Side-chain preferences of a minibinder against a Bacteroidales DUF4065 protein

The target was a DUF4065 domain-containing protein from Bacteroidales, or possibly one domain of it: MATIQDTYVCNSVVLARYIASYANAYNIGINMTKLQKLLYISYGVYLAVKGERLTNEHPQAWPYGPVFPTTRNKLLKLNLEEIVNFEDDSITDEVKACINLVFRSYGAYNASYLSAWSHQIDSPWDKTTHLPGFKWGNQIPDEYIQPYFQNLLIKKHE

The starting design was a minibinder of 64 residues: FHINPDLTPEEVQELLEELEKTAREFMKFLKKYQIKFAKGTPTKKQWKKFERFMKKFEDIYDAL

Co-folded model of the target and the binder:
Amino acid sequence: MATIQDTYVCNSVVLARYIASYANAYNIGINMTKLQKLLYISYGVYLAVKGERLTNEHPQAWPYGPVFPTTRNKLLKLNLEEIVNFEDDSITDEVKACINLVFRSYGAYNASYLSAWSHQIDSPWDKTTHLPGFKWGNQIPDEYIQPYFQNLLIKKHE
Amino acid sequence: FHINPDLTPEEVQELLEELEKTAREFMKFLKKYQIKFAKGTPTKKQWKKFERFMKKFEDIYDAL
């Protein structure tokens, strides 16, 4: 009998609140659109670096781009600009290092730019939306996300 | 899906039909201009049209 190891690290709402808190601490503007894109990028970076899923929800391909729809709905109840100094035991040093890298690399871009970036040719969203039988809301496969972000990290070191 | 429980089935269907129509128009737009966005060279009009699509999707998604 094979042992199956749980692989997600952090509840997606907990992670999203940490990201919002991070943005607020550095006076980086954040709205729901930008939060969803930074969450997606964090998911991809962590998958690329650690080979593990960062959070419990899979990103989905919507016309709006990669989205975590259940997480989004739970976050609509929160005032993102008021979340400050958020911590949780699941926000480990490895998660914090991932979020630091994501903000250093992508935090200065506005929501519109990040949205356009997520729709680029050969992106995980682009590949998913061109699969036979694709319907909006299909999951973006980790098999597309992981190598895409691995390649981005390699190029960043060049 | 995260469907607003206050919507009637008819309202849900209308929003989903609008979503599908808008998504088809957006995919045609991307087919023509996706390479320009990848190269960082979209015109101001193309950039504004992209943003209008995103706003329209946001409005539909928020209503659902």
């Amino acid at each position: 009998m094979a042992t199956i190891q749980d692989t997600y690290v952090c509840n997606s709402v907990v992670l999203a609140r940490y990201i919002a808190s991070y943005a607020n601490a550095y006076n980086i503007g954040i709205n729901m659109t930008k939060l969803q894109k930074l969450l997606y990028i964090s998911y991809g970076v962590y998958l690329a670096v650690k080979g593990e899923r960062l959070t419990n929800e899979h990103p989905q391909a919507w016309p709006y781009g990669p989205v975590f729809p259940t997480t989004r709905n739970k976050l609509l109840k929160l005032n993102l600009e008021e979340i400050v100094n958020f911590e949780d035991d699941s926000i480990t040093d490895e998660v914090k290092a991932c979020i630091n890298l994501v903000f250093r690399s992508y935090g200065a871009y506005n929501a519109s730019y990040l949205s356009a970036w997520s729709h680029q040719i050969d992106s995980p969203w682009d590949k998913t939306t061109h699969l036979p039988g694709f319907k909006w809301g299909n999951q973006i496969p980790d098999e597309y996300i992981q190598p895409y972000f691995q390649n981005l990290l390699i190029k960043k070191h060049e | 899906f995260h469907i607003n429980p206050d919507l009637t089935p008819e309202e849900v269907q209308e929003l989903l039909e609008e979503l599908e129509k808008t998504a088809r128009e957006f995919m045609k737009f991307l087919k023509k201009y996706q390479i320009k966005f990848a190269k960082g060279t979209p015109t101001k009009k193309q950039w504004k049209k992209f943003e209008r699509f995103m706003k329209k999707f946001e409005d539909i998604y928020d209503a659902l």

The binder lay against the target with two helices. Helix 1 faced target His119, Trp125 and Trp136, while helix 2 ran from target Ser112 past Tyr64 to Arg72. The binder's N-terminal loop reached target Trp62 and Asn73. All structures and outcomes here were computed, and experiments might show otherwise. Each mutation was made in the incumbent, the best design so far, and judged against it.

1. The first design changed glutamine 34 to lysine in helix 1. The glutamine had hydrogen-bonded to target Asp126 and the His119 backbone while resting against Gln120 and Ile121. The predicted effect was negative. Lysine kept only the contact with target Ile121, probably because its amine could not replace an amide that both donates and accepts hydrogen bonds.

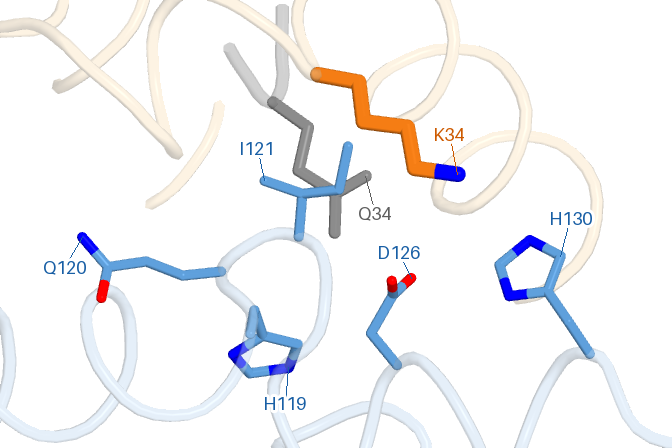
Glutamine 34 (gray) to lysine (orange), with target His119, Gln120, Ile121 and Asp126 in blue. Each close-up shows one of several predicted models, with close polar atoms joined by dashes; the text goes by what most predictions agree on, which may be fewer bonds.

2. Glutamate 58 to methionine replaced a helix 2 residue that hydrogen-bonded to target Thr33 and lay against Tyr64. Predicted binding was about the same, and the incumbent stayed. Methionine still met target Tyr64 but lacked the hydrogen bond, suggesting that this bond brought little net benefit.

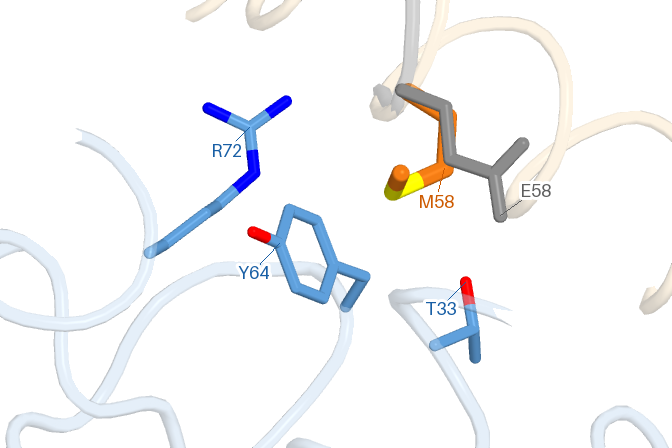
Glutamate 58 to methionine, with target Thr33, Tyr64 and Arg72.

3. Alanine 23 to methionine lengthened a helix 1 side chain that touched target Trp136. This design was a far poorer predicted binder. It could not be placed reliably on the target, perhaps because the site had room for little more than a methyl group.

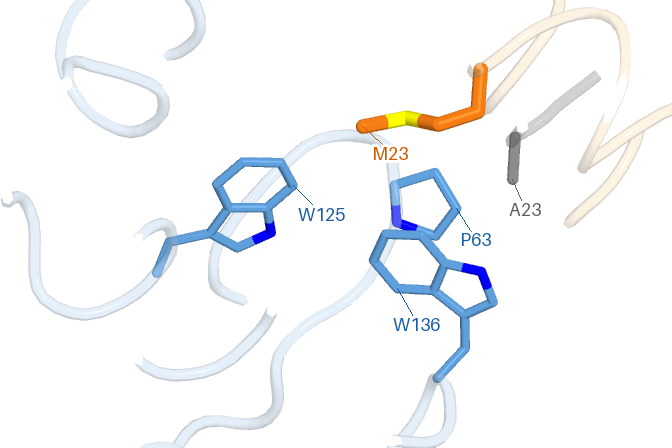
Alanine 23 to methionine, with target Pro63, Trp125 and Trp136.

4. Alanine 38 to glutamine altered a helix 1 position that only grazed target Gln120 and Ile121. The result was a better predicted binder and became the incumbent. Glutamine lay against both residues and hydrogen-bonded to the target Ile121 backbone, so its reach and polar tip plausibly helped. Binder Ile35 also met target Ile121, while binder His2 lost its hydrogen bond to target Asn73.

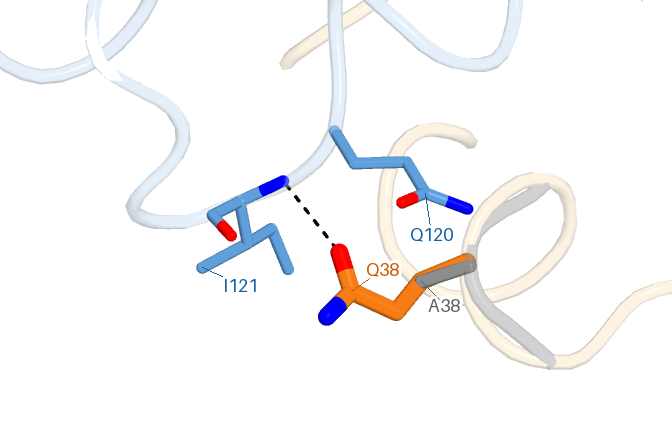
Alanine 38 to glutamine, with target Gln120 and Ile121.

5. In the N-terminal loop, phenylalanine 1 to methionine removed a ring that leaned on target Trp62. The predicted effect was neutral, and the mutation was not kept. Methionine touched the same tryptophan, so the contact apparently did not require a ring.

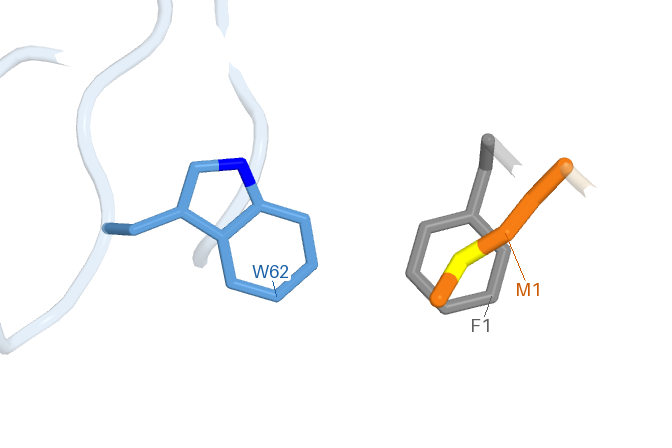
Phenylalanine 1 to methionine, beside target Trp62.

6. Alanine 23 to arginine revisited the helix 1 methyl group, which now sat against target Pro63 as well as Trp136. The predicted effect was strongly negative, and no dependable model of the complex emerged. Since uncharged methionine had fared similarly, bulk was a likelier shared cause than charge.

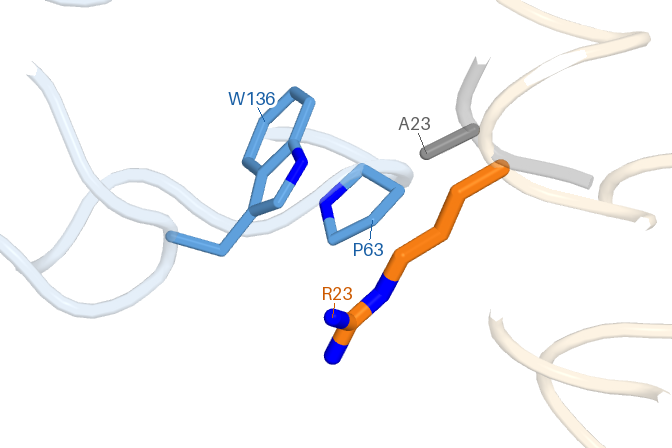
Alanine 23 to arginine, with target Pro63 and Trp136.

7. Methionine 27 to tyrosine changed a helix 1 residue that lay against target Trp125 and Trp136. It gave a much poorer predicted binder. Tyrosine kept both contacts and added a hydrogen bond to target Thr129. However, binder Gln34 lost its bond to target Asp126, binder Gln38 lost its bond to the target Ile121 backbone, and binder Ile35 left that isoleucine. The rigid ring may have displaced the rest of the helix.

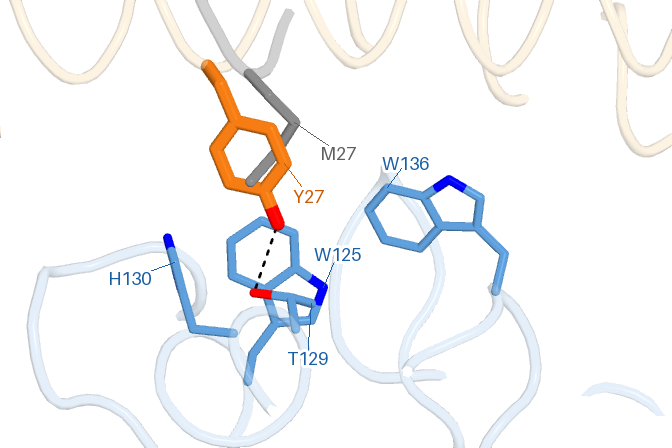
Methionine 27 to tyrosine, with target Trp125, Thr129 and Trp136.

8. Phenylalanine 57 to lysine replaced the helix 2 ring that covered target Pro63 and Tyr64. The predicted effect was large and negative. The binder's placement became uncertain, but a flexible, charged chain was presumably a poor partner for these two target rings.

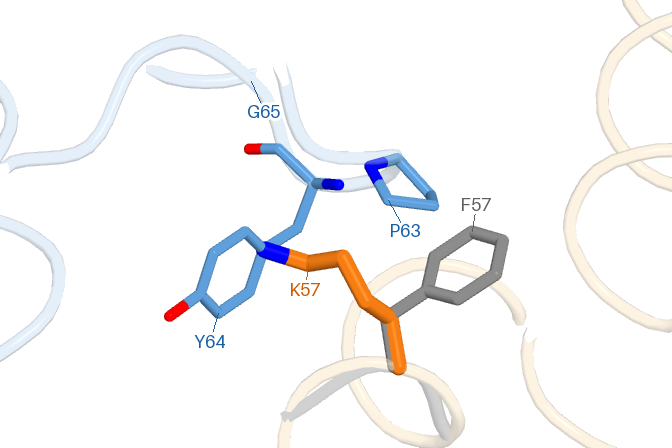
Phenylalanine 57 to lysine, laid onto the earlier design's pose, with target Pro63 and Tyr64.

9. Tyrosine 61 to phenylalanine removed the hydroxyl from a helix 2 ring touching target Pro69 and Arg72. The predicted effect was positive, and this design became the incumbent. Phenylalanine kept those partners and also reached target Trp62 and Val67, as though the less polar ring settled more easily among nonpolar groups. Elsewhere, binder Phe1 met target Pro69, and binder Trp47 met target Tyr113.

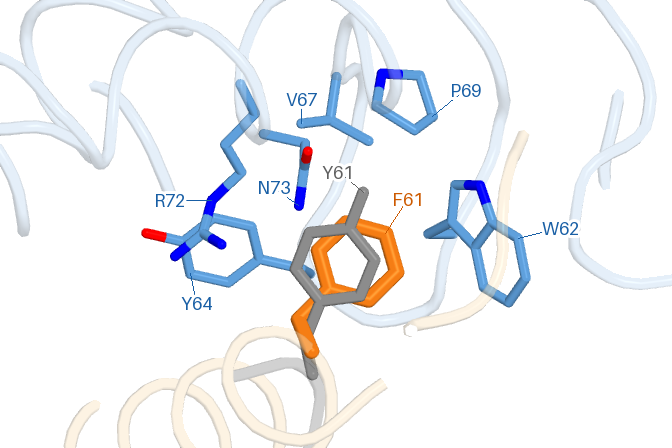
Tyrosine 61 to phenylalanine, with target Trp62, Val67, Pro69 and Arg72.

10. Phenylalanine 1 to methionine was tried again, with the loop's ring now resting on target Pro69. Predicted binding hardly moved, and the incumbent remained. Methionine touched target Trp62 instead, and binder Phe26 lost contact with target Trp125. The loop seemed able to trade partners at little cost.

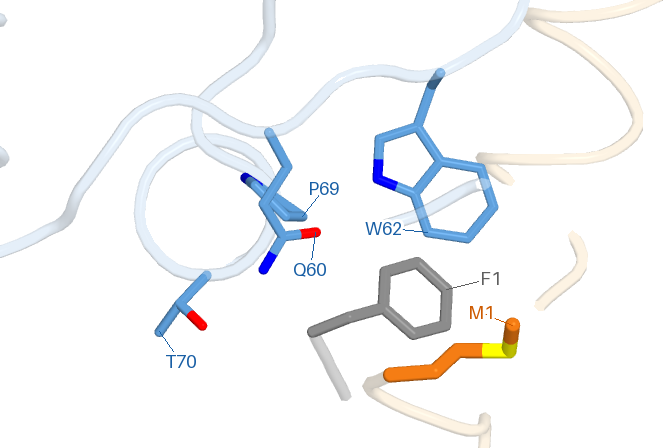
Phenylalanine 1 to methionine, with target Trp62 and Pro69.

11. Phenylalanine 61 to asparagine exchanged the helix 2 ring lying among target Trp62, Val67, Pro69 and Arg72. This was a poorer predicted binder. Asparagine only brushed target Tyr64 and Arg72, and was probably too small and polar to fill the site. Binder Leu19 also parted from target Trp62 and Pro63, and binder Phe26 from target Trp125.

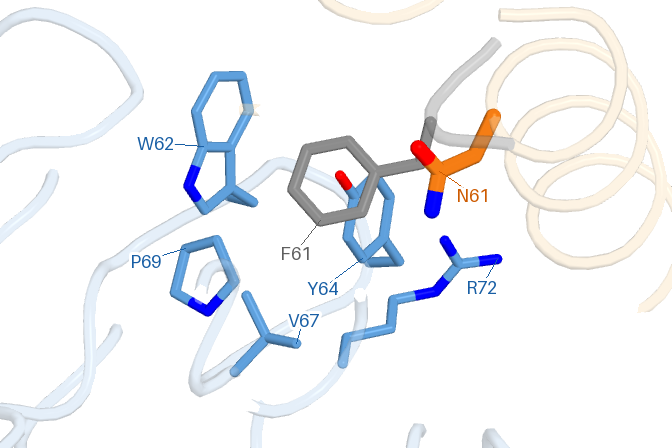
Phenylalanine 61 to asparagine, with target Trp62, Tyr64, Val67, Pro69 and Arg72.

12. Isoleucine 35 to phenylalanine enlarged a helix 1 residue in contact with target Ile121. The design was neither a better nor a poorer predicted binder, and was set aside. The ring scarcely met target Ile121, which suggested that this contact mattered little.

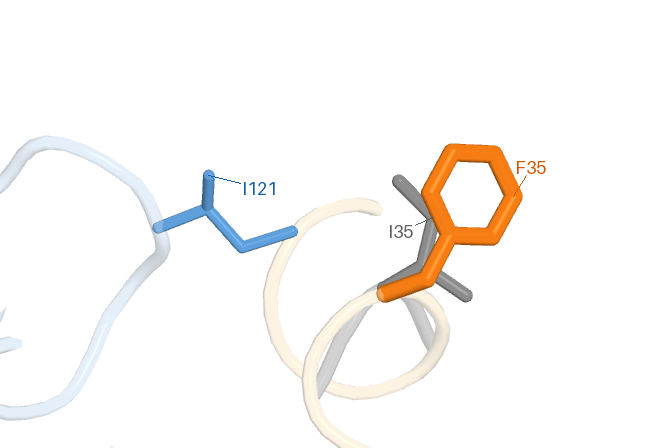
Isoleucine 35 to phenylalanine, beside target Ile121.

13. Phenylalanine 1 to leucine replaced the loop ring on target Pro69 with a branched chain. The predicted effect was negligible, so phenylalanine stayed. Like methionine, leucine turned to target Trp62, apparently an equally acceptable partner.

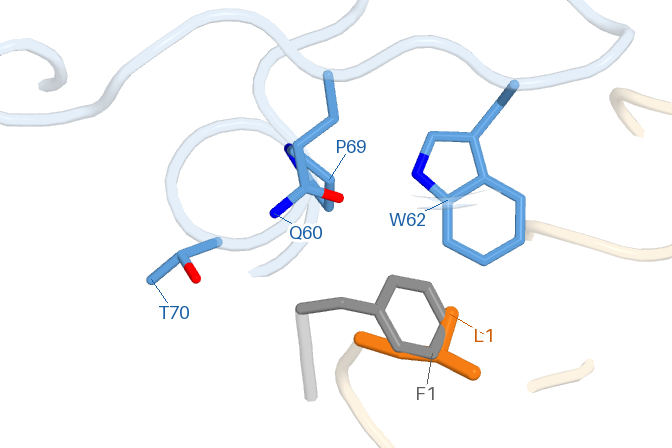
Phenylalanine 1 to leucine, with target Trp62 and Pro69.

14. Phenylalanine 57 to arginine returned to the helix 2 position over target Pro63 and Tyr64. A far poorer predicted binder resulted, with no trustworthy placement on the target. Arginine can stack on aromatic rings, yet it fared like lysine, suggesting that this patch favored an uncharged, hydrophobic partner.

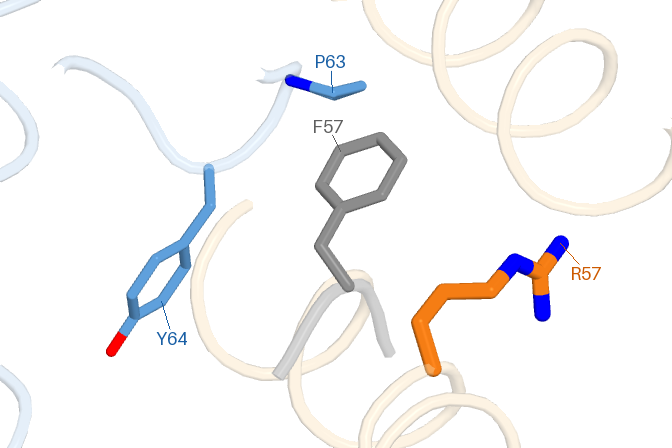
Phenylalanine 57 to arginine, laid onto the earlier design's pose, with target Pro63 and Tyr64.

15. Tyrosine 33 to phenylalanine altered a helix 1 residue that had no consistent contact with the target. This design was a better predicted binder and took over as the incumbent. The new ring met target Ala116, binder Phe37 gained target Tyr113 and Ala116, and binder Leu30 gained target His119. In exchange, binder Phe26, Ile35 and Gln38 lost their packing against target Trp125, Ile121 and Gln120, respectively. Removing the hydroxyl may have let helix 1 settle onto the nonpolar surface around target Ala116.

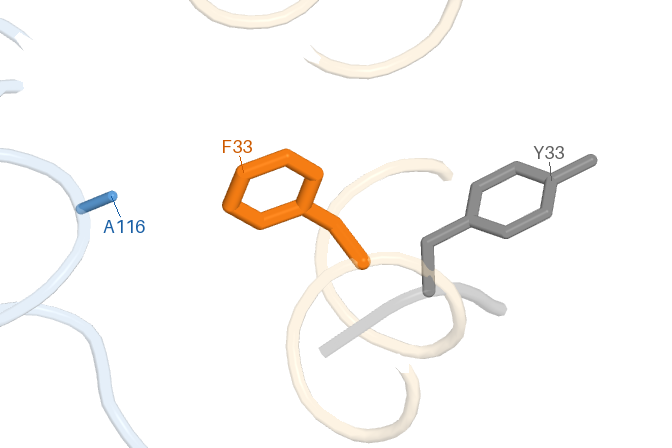
Tyrosine 33 to phenylalanine, beside target Ala116.

16. Phenylalanine 1 to serine shortened the loop residue, which in this incumbent lay on target Trp62. Predicted binding was essentially unchanged, and the mutation was dropped. Serine found no lasting partner, implying that the packing at this position was dispensable.

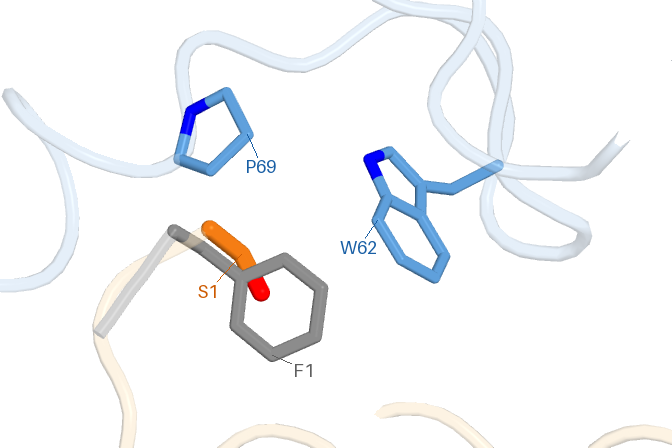
Phenylalanine 1 to serine, with target Trp62 and Pro69.

17. Phenylalanine 37 to tyrosine added a hydroxyl to a helix 1 ring touching target Tyr113, Ala116, Trp117 and Gln120. The predicted effect was neutral, and the incumbent held. Tyrosine hydrogen-bonded to target Tyr113 but packed only against Ala116 and Gln120, so the new bond may have offset the lost packing. Contacts elsewhere also shifted both ways, with binder Phe61 gaining target Val67 and binder Trp47 losing target Ser112, among others.

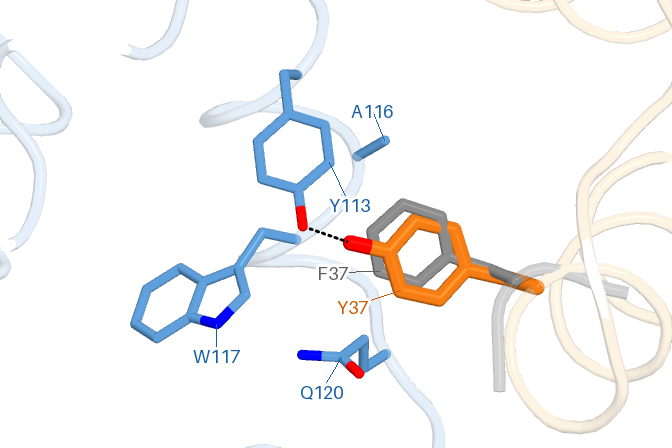
Phenylalanine 37 to tyrosine, with target Tyr113, Ala116, Trp117 and Gln120.

18. Phenylalanine 26 to serine removed a helix 1 ring that rested on target His119. The design came out a poorer predicted binder. Serine made no persistent contact, binder Met27 lost target Trp125 and Trp136, and binder Leu30 lost target His119. New contacts from binder Leu19 to target Trp136, and from binder Gln34 and Gln38 to target Gln120, did not compensate. The ring probably helped seat its neighbors.

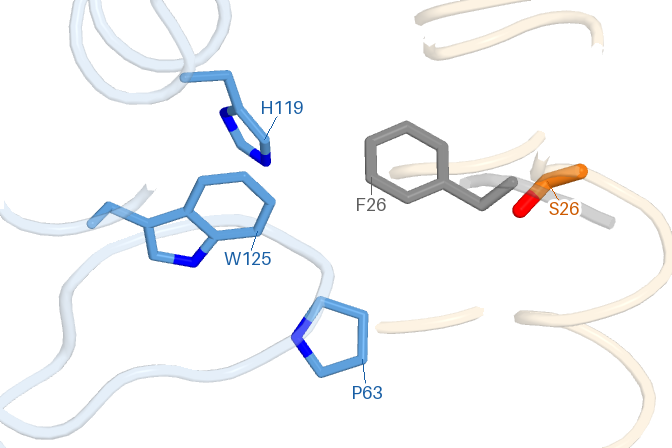
Phenylalanine 26 to serine, with target Pro63, His119 and Trp125.

19. Glutamate 20 to tryptophan changed a helix 1 residue that just skimmed target Trp136. There was no appreciable predicted effect, and glutamate was retained. Tryptophan likewise made only glancing contact, perhaps because the position lay too near the rim for extra size to help. Binder Phe26 gained target Pro63 as binder Leu19 lost it.

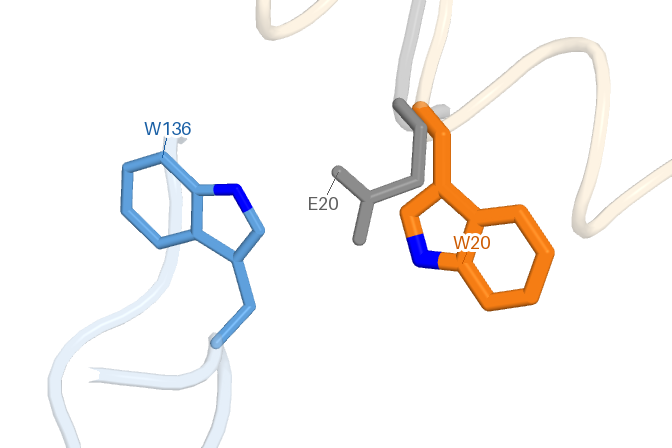
Glutamate 20 to tryptophan, beside target Trp136.

The best overall was design 15, which combined alanine 38 to glutamine, tyrosine 61 to phenylalanine and tyrosine 33 to phenylalanine. It was a far better predicted binder than the start, and its interface was modelled with confidence.

Its sequence was: FHINPDLTPEEVQELLEELEKTAREFMKFLKKFQIKFQKGTPTKKQWKKFERFMKKFEDIFDAL

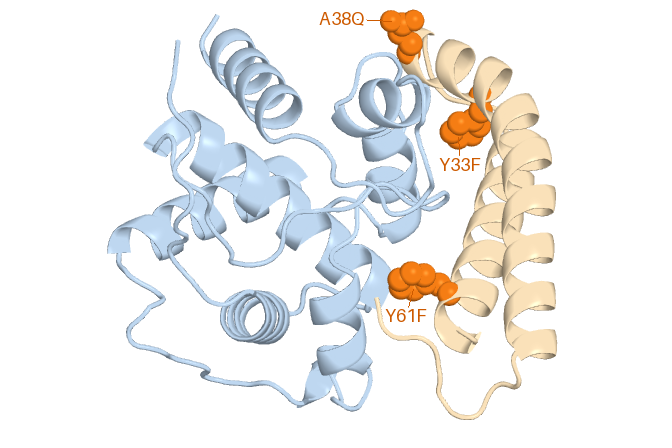
The final complex, with the target pale blue, the binder pale orange and the side chains that differ from the start as orange spheres.

Against this target, the predictions favored a closely fitted, largely hydrophobic binder face. On helix 2 they favored binder Phe57 over target Pro63 and Tyr64, and binder Phe61 beside target Trp62 and Pro69. On helix 1 they favored a small Ala23 and a flexible Met27 near target Trp136, a ring at position 26 against target His119, and a ring without a hydroxyl at position 33 against target Ala116. Among polar residues, they preferred binder Gln34, with its hydrogen bonds to target Asp126 and the His119 backbone. Glutamine was also preferred to alanine at binder position 38, although its contacts did not persist in the final model.

Binder positions 1, 20, 35 and 58 tolerated the substitutions tried, and position 37 accepted phenylalanine or tyrosine. The predictions disfavored lysine at binder position 34 and small polar residues at 26 or 61. They weighed most heavily against long side chains at 23, tyrosine at 27 and positively charged residues at 57.